# Reshaping a minibinder's interface with a PIN domain

The surface covered by this binder combines aromatic and aliphatic side chains on strands and loops with several acidic residues and a histidine. It belongs to a PIN domain-containing protein from Verrucomicrobiales, and the binder was a helical miniprotein of 82 residues.

Target sequence: MFVILDTNHYREMLLGTPLGDGLTARMQEREADVFTSIVTVQEITQGWTSEINRRKSGRDQIKAYAQFENAIHDFADITILPFDQEAAEEFHRLEKLRIRIGTMDLKIAAIASSHDALLLSRNLVDFQQVPGLRVENWLD

Starting binder sequence: NYVFKSKEDRIEAKQSAHAMMSEMLRFKKKLRQSGLSLEDKIKGLEALAEELEKEAEEYGPEFVEQLKQAYERALYRLKNGQ

All structures and outcomes here were computed, and none was measured in an experiment.

The binder's first helix made most of the starting contacts. Its Arg10, Ile11, Lys14 and Gln15 faced the target region containing Asp84, Glu86, His115 and Phe2. Farther along, binder His18, Ser22 and Leu25 lay against target Phe2, Phe35, Leu81 and Ile78, while Arg77 from the third helix touched target Ala76. Each change was made to the current lead, meaning the best design up to that point, and judged against it.

## Design 1: K14N

Binder Lys14, in the first helix, formed salt bridges with target Asp84 and Glu86 and packed against His115. As a variant of the starting binder, K14N was predicted to be a weaker binder of the target. It could not be placed reliably on the surface. Asparagine is short and neutral, so it probably could not replace lysine's pairing with the acids. The starting binder remained the lead.

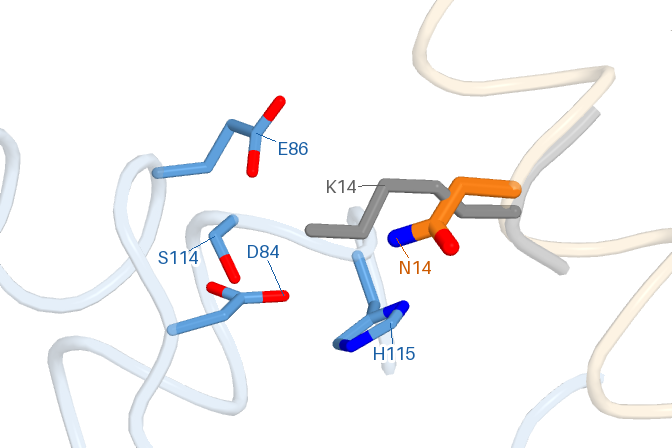
K14N near target Asp84, Glu86, Ser114 and His115, with the old side chain in gray, the new one in orange and target residues in blue. Dashes in these pictures mark polar contacts in a single prediction; only those that persist from model to model count as bonds in the text.

## Design 2: A19I

Binder Ala19, in the middle of that helix, only grazed target Asp33 and Phe35. By prediction, A19I left the binder holding the target far more tightly. Isoleucine packed against both residues and also reached Phe2. The larger nonpolar side chain probably filled space beside the aromatic rings that a methyl group had left empty. This design became the current lead.

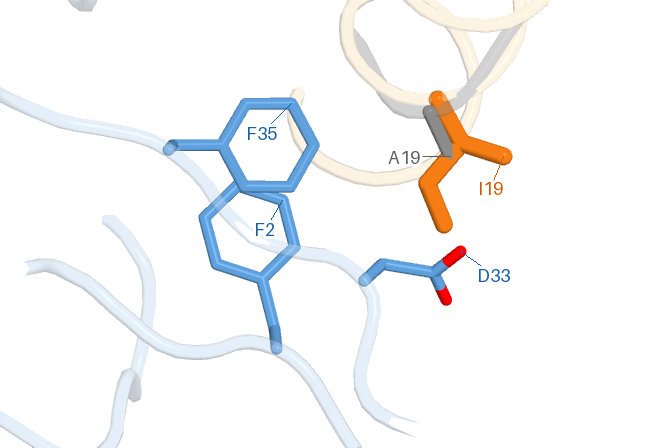
A19I beside target Phe2, Asp33 and Phe35.

## Design 3: K14R

Binder Lys14 still paired with target Asp84 and Glu86 and rested on His115. Following K14R, the binder was expected to bind about as strongly as before. Arginine kept those interactions, packed on Glu86 and added hydrogen bonds to Ser114 and His115. Elsewhere, binder His18 gained contact with target Pro82, and binder Ser22 lost a backbone hydrogen bond with target Thr79. A long cation seemed to be what mattered, since the extra bonds brought no clear advantage. Lysine was retained.

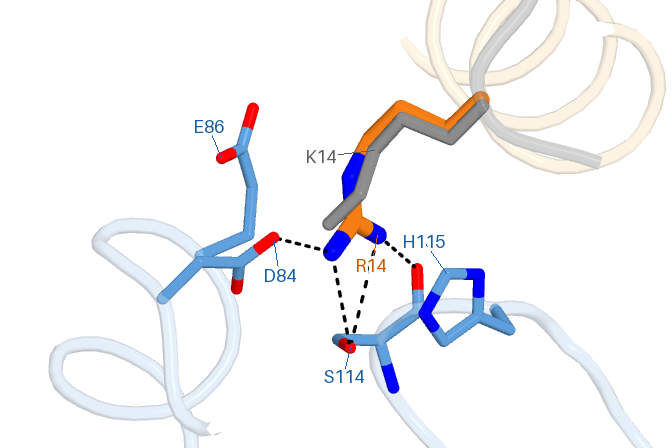
K14R among target Asp84, Glu86, Ser114 and His115.

## Design 4: K14L

The K14L variant was built from the current lead, putting leucine in place of the lysine that bridged target Asp84 and Glu86. Toward the target, it was predicted to be much the weaker binder. No dependable binding arrangement emerged. Leucine offers a hydrocarbon surface but no charge, and probably left the acids without a partner. The change was discarded.

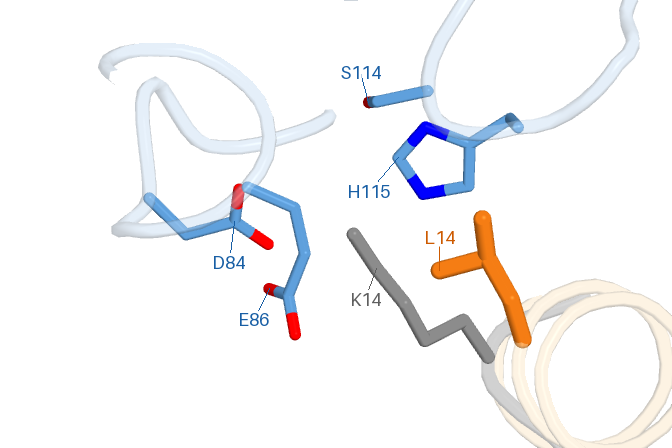
K14L laid onto the earlier design's pose, with target Asp84, Glu86, Ser114 and His115.

## Design 5: Q15E

Binder Gln15 packed on target Phe2 and hydrogen-bonded to the backbone of His115. In the Q15E variant, predicted recognition of the target was far poorer. Its position on the target was uncertain. Glutamate has nearly the same shape as glutamine, but cannot donate a hydrogen bond to a backbone carbonyl, and its charge may have been unwelcome near target Asp116. Glutamine stayed.

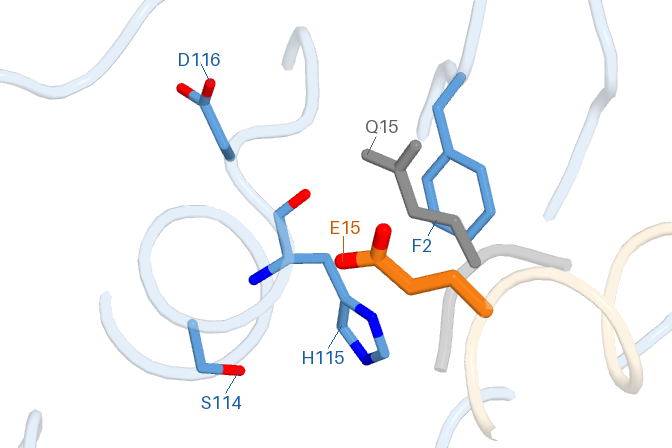
Q15E near target Phe2, Ser114, His115 and Asp116.

## Design 6: K29G

Binder Lys29, late in the first helix, made only glancing contact with target Asp77. The K29G variant's computed affinity for the target decreased sharply. Glycine made no lasting contact, but losing so faint an interaction hardly explained the result. Glycine's flexibility may have destabilized the helix, or the lysine's charge may have helped from a distance. The lead was unchanged.

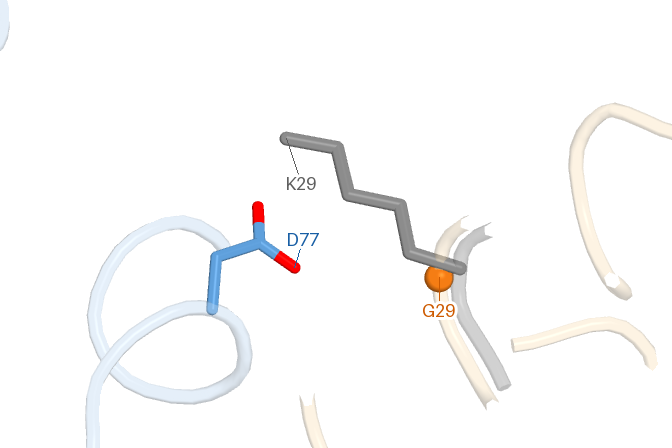
K29G beside target Asp77.

## Design 7: M21E

Binder Met21, midway along the helix, brushed target Thr79. As a variant of the current lead, M21E was predicted to be a stronger binder. Glutamate packed against Thr79, although binder His18 lost contact with target His115. A flexible polar side chain may have suited the threonine's surroundings, though the contacts explained the gain only in part. The new lead carried A19I/M21E.

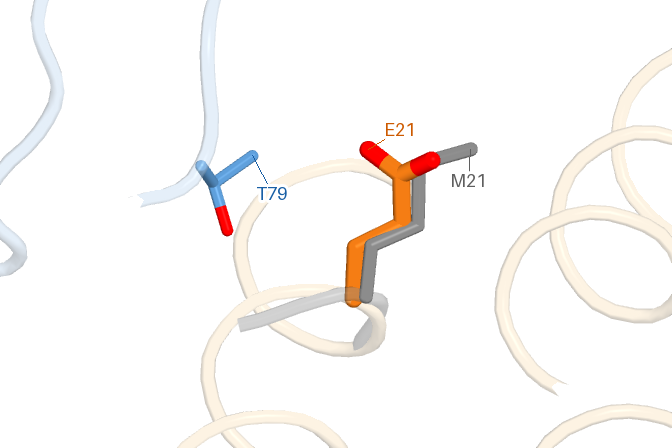
M21E beside target Thr79.

## Design 8: H18Y

Binder His18 sat at the center of the interface, against target Phe2, Phe35 and Leu81. H18Y probably left the binder gripping the target more tightly, according to the prediction. Tyrosine kept those contacts and extended to Pro82 and His115. Its larger ring appeared to cover more of this mostly nonpolar patch. The lead now carried H18Y/A19I/M21E.

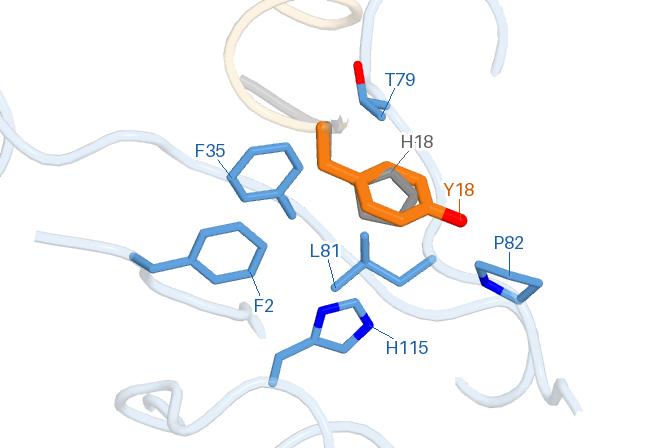
H18Y among target Phe2, Phe35, Thr79, Leu81, Pro82 and His115.

## Design 9: M20F

Binder Met20 belonged to the first helix but had no regular contact with the target. Following M20F, modelled binding was about as strong as before. Phenylalanine did not engage the target either, suggesting that added bulk offered little at a position outside the interface. Methionine was kept.

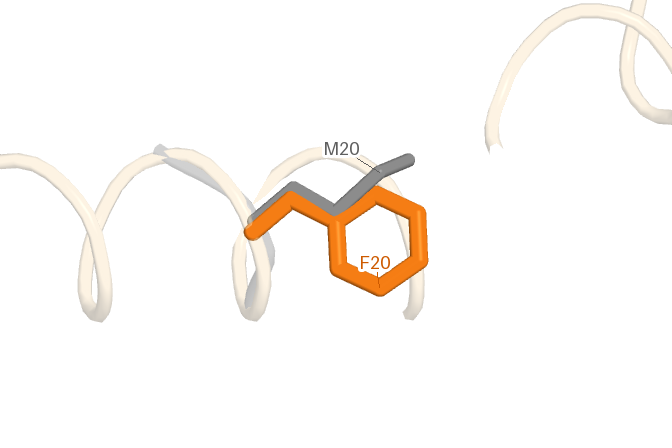
M20F, with no target residue close enough to be drawn.

## Design 10: R10I

The R10I variant was built from the current lead, whose Arg10, early in the first helix, packed on target Glu86 and formed a salt bridge with it. The variant was predicted to be the weaker binder. Isoleucine scarcely reached Glu86. Binder Ile11 gained contact with target Asp116, while binder Arg32 lost a salt bridge to target Asp77. The missing charge beside Glu86 was the likeliest cause, and Arg10 was retained.

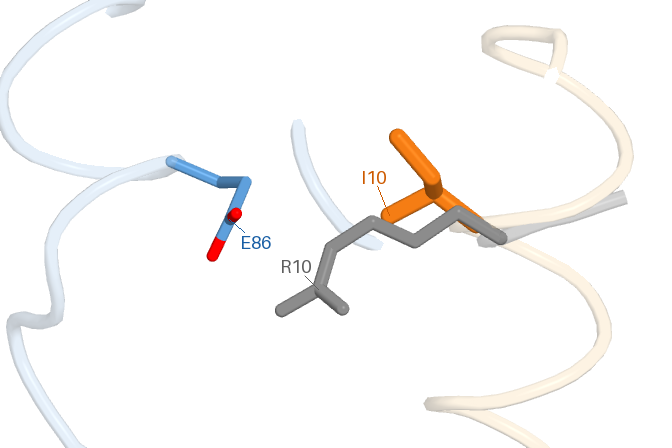
R10I beside target Glu86.

## Design 11: Q82N

Gln82, the binder's last residue, lay in a loop without persistent target contacts. In the Q82N variant, predicted recognition of the target was essentially intact. Asparagine also stayed unengaged, so shortening this terminal side chain probably altered little. The change was not carried forward.

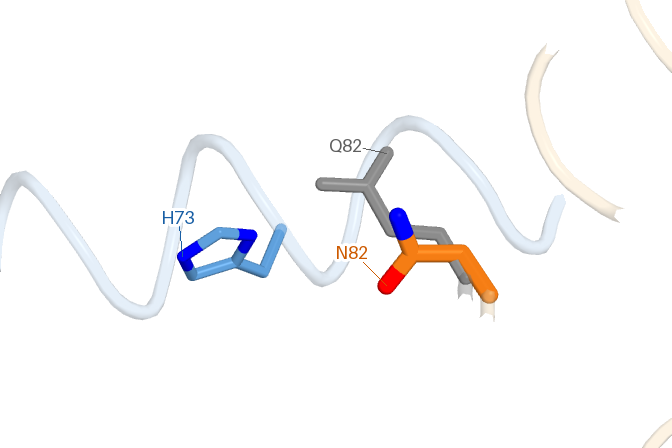
Q82N with target His73.

## Design 12: K14R

K14R was tried again, now with Tyr18 and Glu21 in the binder, where Lys14 still contacted target Asp84, Glu86 and His115. The variant's predicted affinity was roughly maintained. Arginine preserved the salt bridges and packing and hydrogen-bonded to Ser114. It also packed on Glu86, while binder Arg10 stopped doing so. Either long cation again seemed adequate, and lysine stayed.

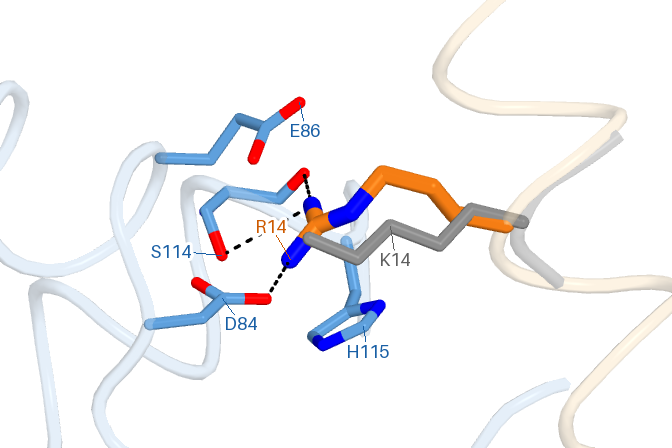
K14R near target Asp84, Glu86, Ser114 and His115.

## Design 13: I19P

In the current lead, binder Ile19 packed on target Phe2 and Asp33. I19P was computed to be a much weaker binder than that lead. The complex had no trustworthy predicted arrangement. Proline lacks the backbone amide hydrogen that a helix needs, so it probably distorted the main binding helix as well as removing isoleucine's packing. The change was rejected.

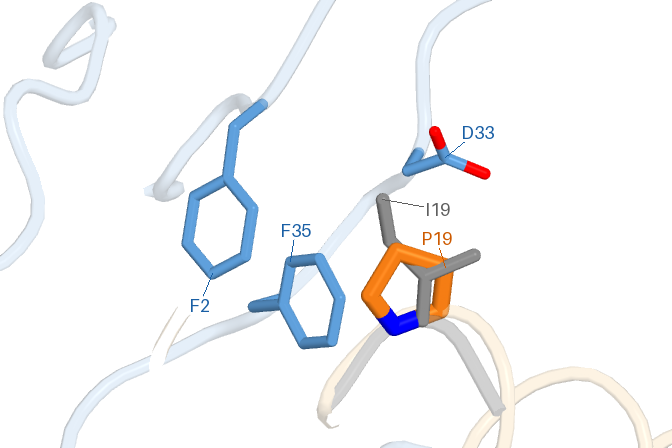
I19P laid onto the earlier design's pose, with target Phe2, Asp33 and Phe35.

## Design 14: K14T

This change put threonine where binder Lys14 met target Asp84, Glu86 and His115. K14T was expected to leave the binder attached less tightly. Threonine made no salt bridges and only skimmed His115. Together with asparagine and leucine, it suggested that a shorter, neutral side chain could not serve this acidic site, whether polar or nonpolar. Lys14 remained.

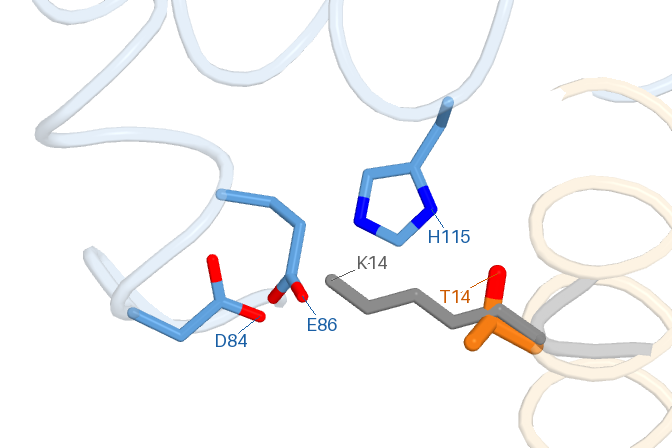
K14T near target Asp84, Glu86 and His115.

## Design 15: Y18V

Binder Tyr18 spanned target Phe2, Phe35, Leu81, Pro82 and His115. Following Y18V, the binder was predicted to bind far more weakly. Valine gave up Pro82 and His115 but kept the rest, and binder Lys14 gained packing on target Glu86. Histidine had touched the same residues as valine, so the size of the loss may also have reflected the missing flat ring and valine's poorer fit to a helix. Tyrosine was kept.

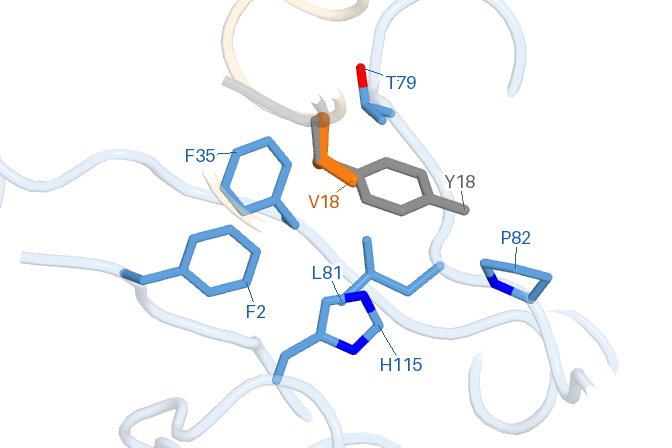
Y18V among target Phe2, Phe35, Thr79, Leu81, Pro82 and His115.

## Design 16: R32K

The R32K variant was built from the current lead, in which Arg32, near the end of the first helix, formed a salt bridge with target Asp77. In the prediction, it was neither clearly stronger nor weaker as a binder. Lysine made no stable target contact, which suggested that this peripheral bridge contributed little, at least while the positive charge remained. The lead kept arginine.

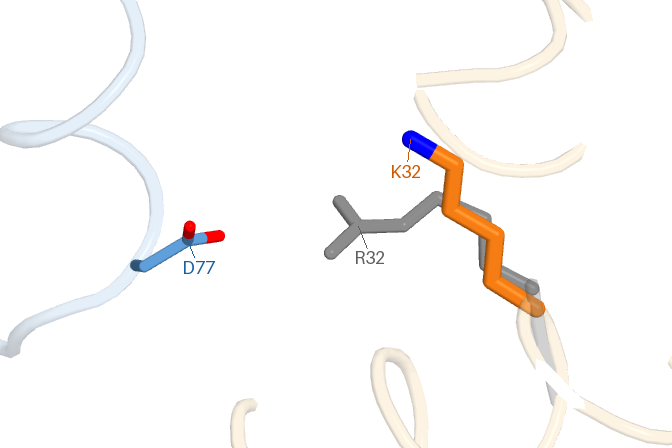
R32K beside target Asp77.

## Design 17: L25H

Binder Leu25 packed against target Ala76, Asp77 and Ile78. In the L25H variant, modelled recognition of the target was poorer. Histidine left those residues and instead packed on Thr79 and hydrogen-bonded to it. The new polar interaction apparently did not make up for leucine's nonpolar fit. Leucine stayed.

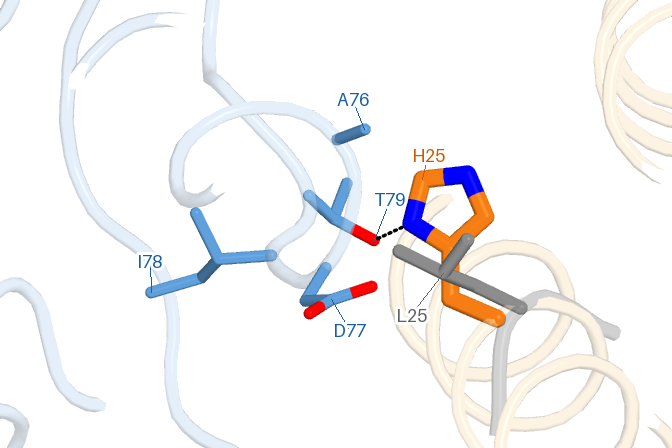
L25H near target Ala76, Asp77, Ile78 and Thr79.

## Design 18: E21Y

Binder Glu21 rested against target Thr79. The E21Y variant's predicted affinity decreased. The new tyrosine made only marginal contact with Thr79, although binder Tyr18 now packed on it. Methionine had also engaged Thr79 poorly, so this site may have preferred a smaller, more polar side chain. Glutamate was retained.

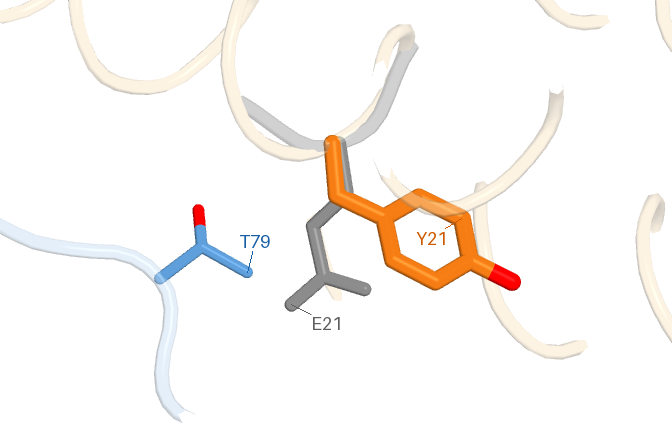
E21Y beside target Thr79.

## Design 19: I19L

Binder Ile19 lay against target Phe2 and Asp33. As a variant of the current lead, I19L was predicted to be a weaker binder. Leucine touched both residues and Phe35 too, but binder Ile11 lost its packing on target His115. The different branching may have shifted the helix slightly, though the contacts alone did not settle the cause. Isoleucine was kept.

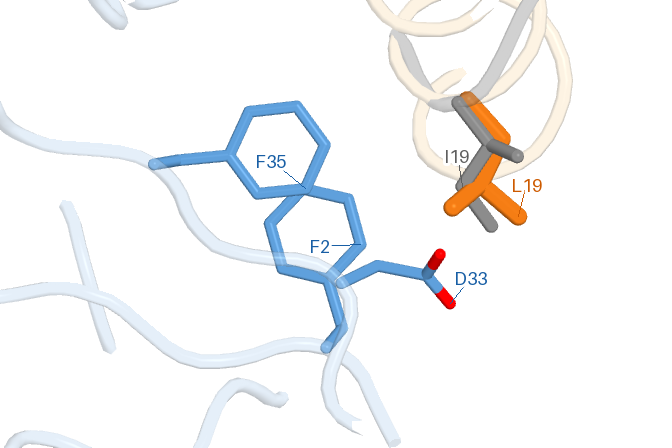
I19L beside target Phe2, Asp33 and Phe35.

## The resulting binder

The best design overall was H18Y/A19I/M21E, reached in Design 8. It had a confidently modelled interface and was predicted to bind far better than the starting binder.

Final binder sequence: NYVFKSKEDRIEAKQSAYIMESEMLRFKKKLRQSGLSLEDKIKGLEALAEELEKEAEEYGPEFVEQLKQAYERALYRLKNGQ

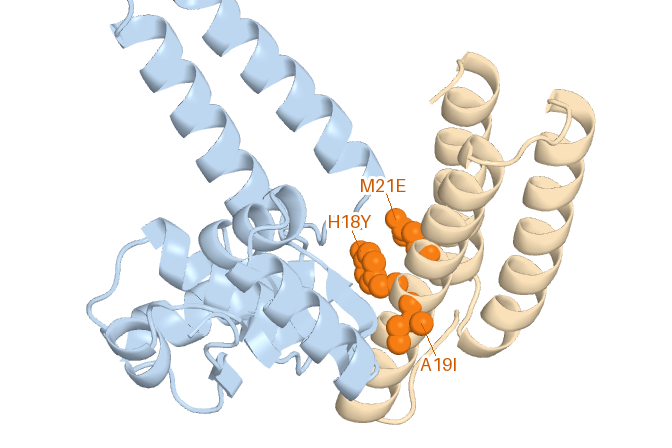
The whole final complex, with the target in pale blue, the binder in pale orange and the side chains that differ from the start as orange spheres.

## What this target wants from a binder

The predictions favored an unbroken helix with close packing at its center. Binder position 18 did best with tyrosine, whose ring reached from target Phe2 and Phe35 to Leu81, Pro82 and His115. Position 19 preferred isoleucine against Phe2 and Asp33, even over leucine. Leucine at 25 suited the stretch from Ala76 to Ile78.

Around that center, the predictions favored long cations facing the target's acids: lysine or arginine at 14 for Asp84 and Glu86, and arginine at 10 for Glu86. They also favored neutral glutamine at 15 for the His115 backbone, glutamate at 21 against Thr79, and lysine over glycine at 29. The conservative changes at 20, 32 and 82 made little difference.

Predicted binding suffered from neutral residues at 10 or 14, an acid at 15, valine at 18, tyrosine at 21, histidine at 25, and proline or glycine within the helix. Extra contacts alone were no guarantee of improvement, as arginine at 14 and leucine at 19 showed.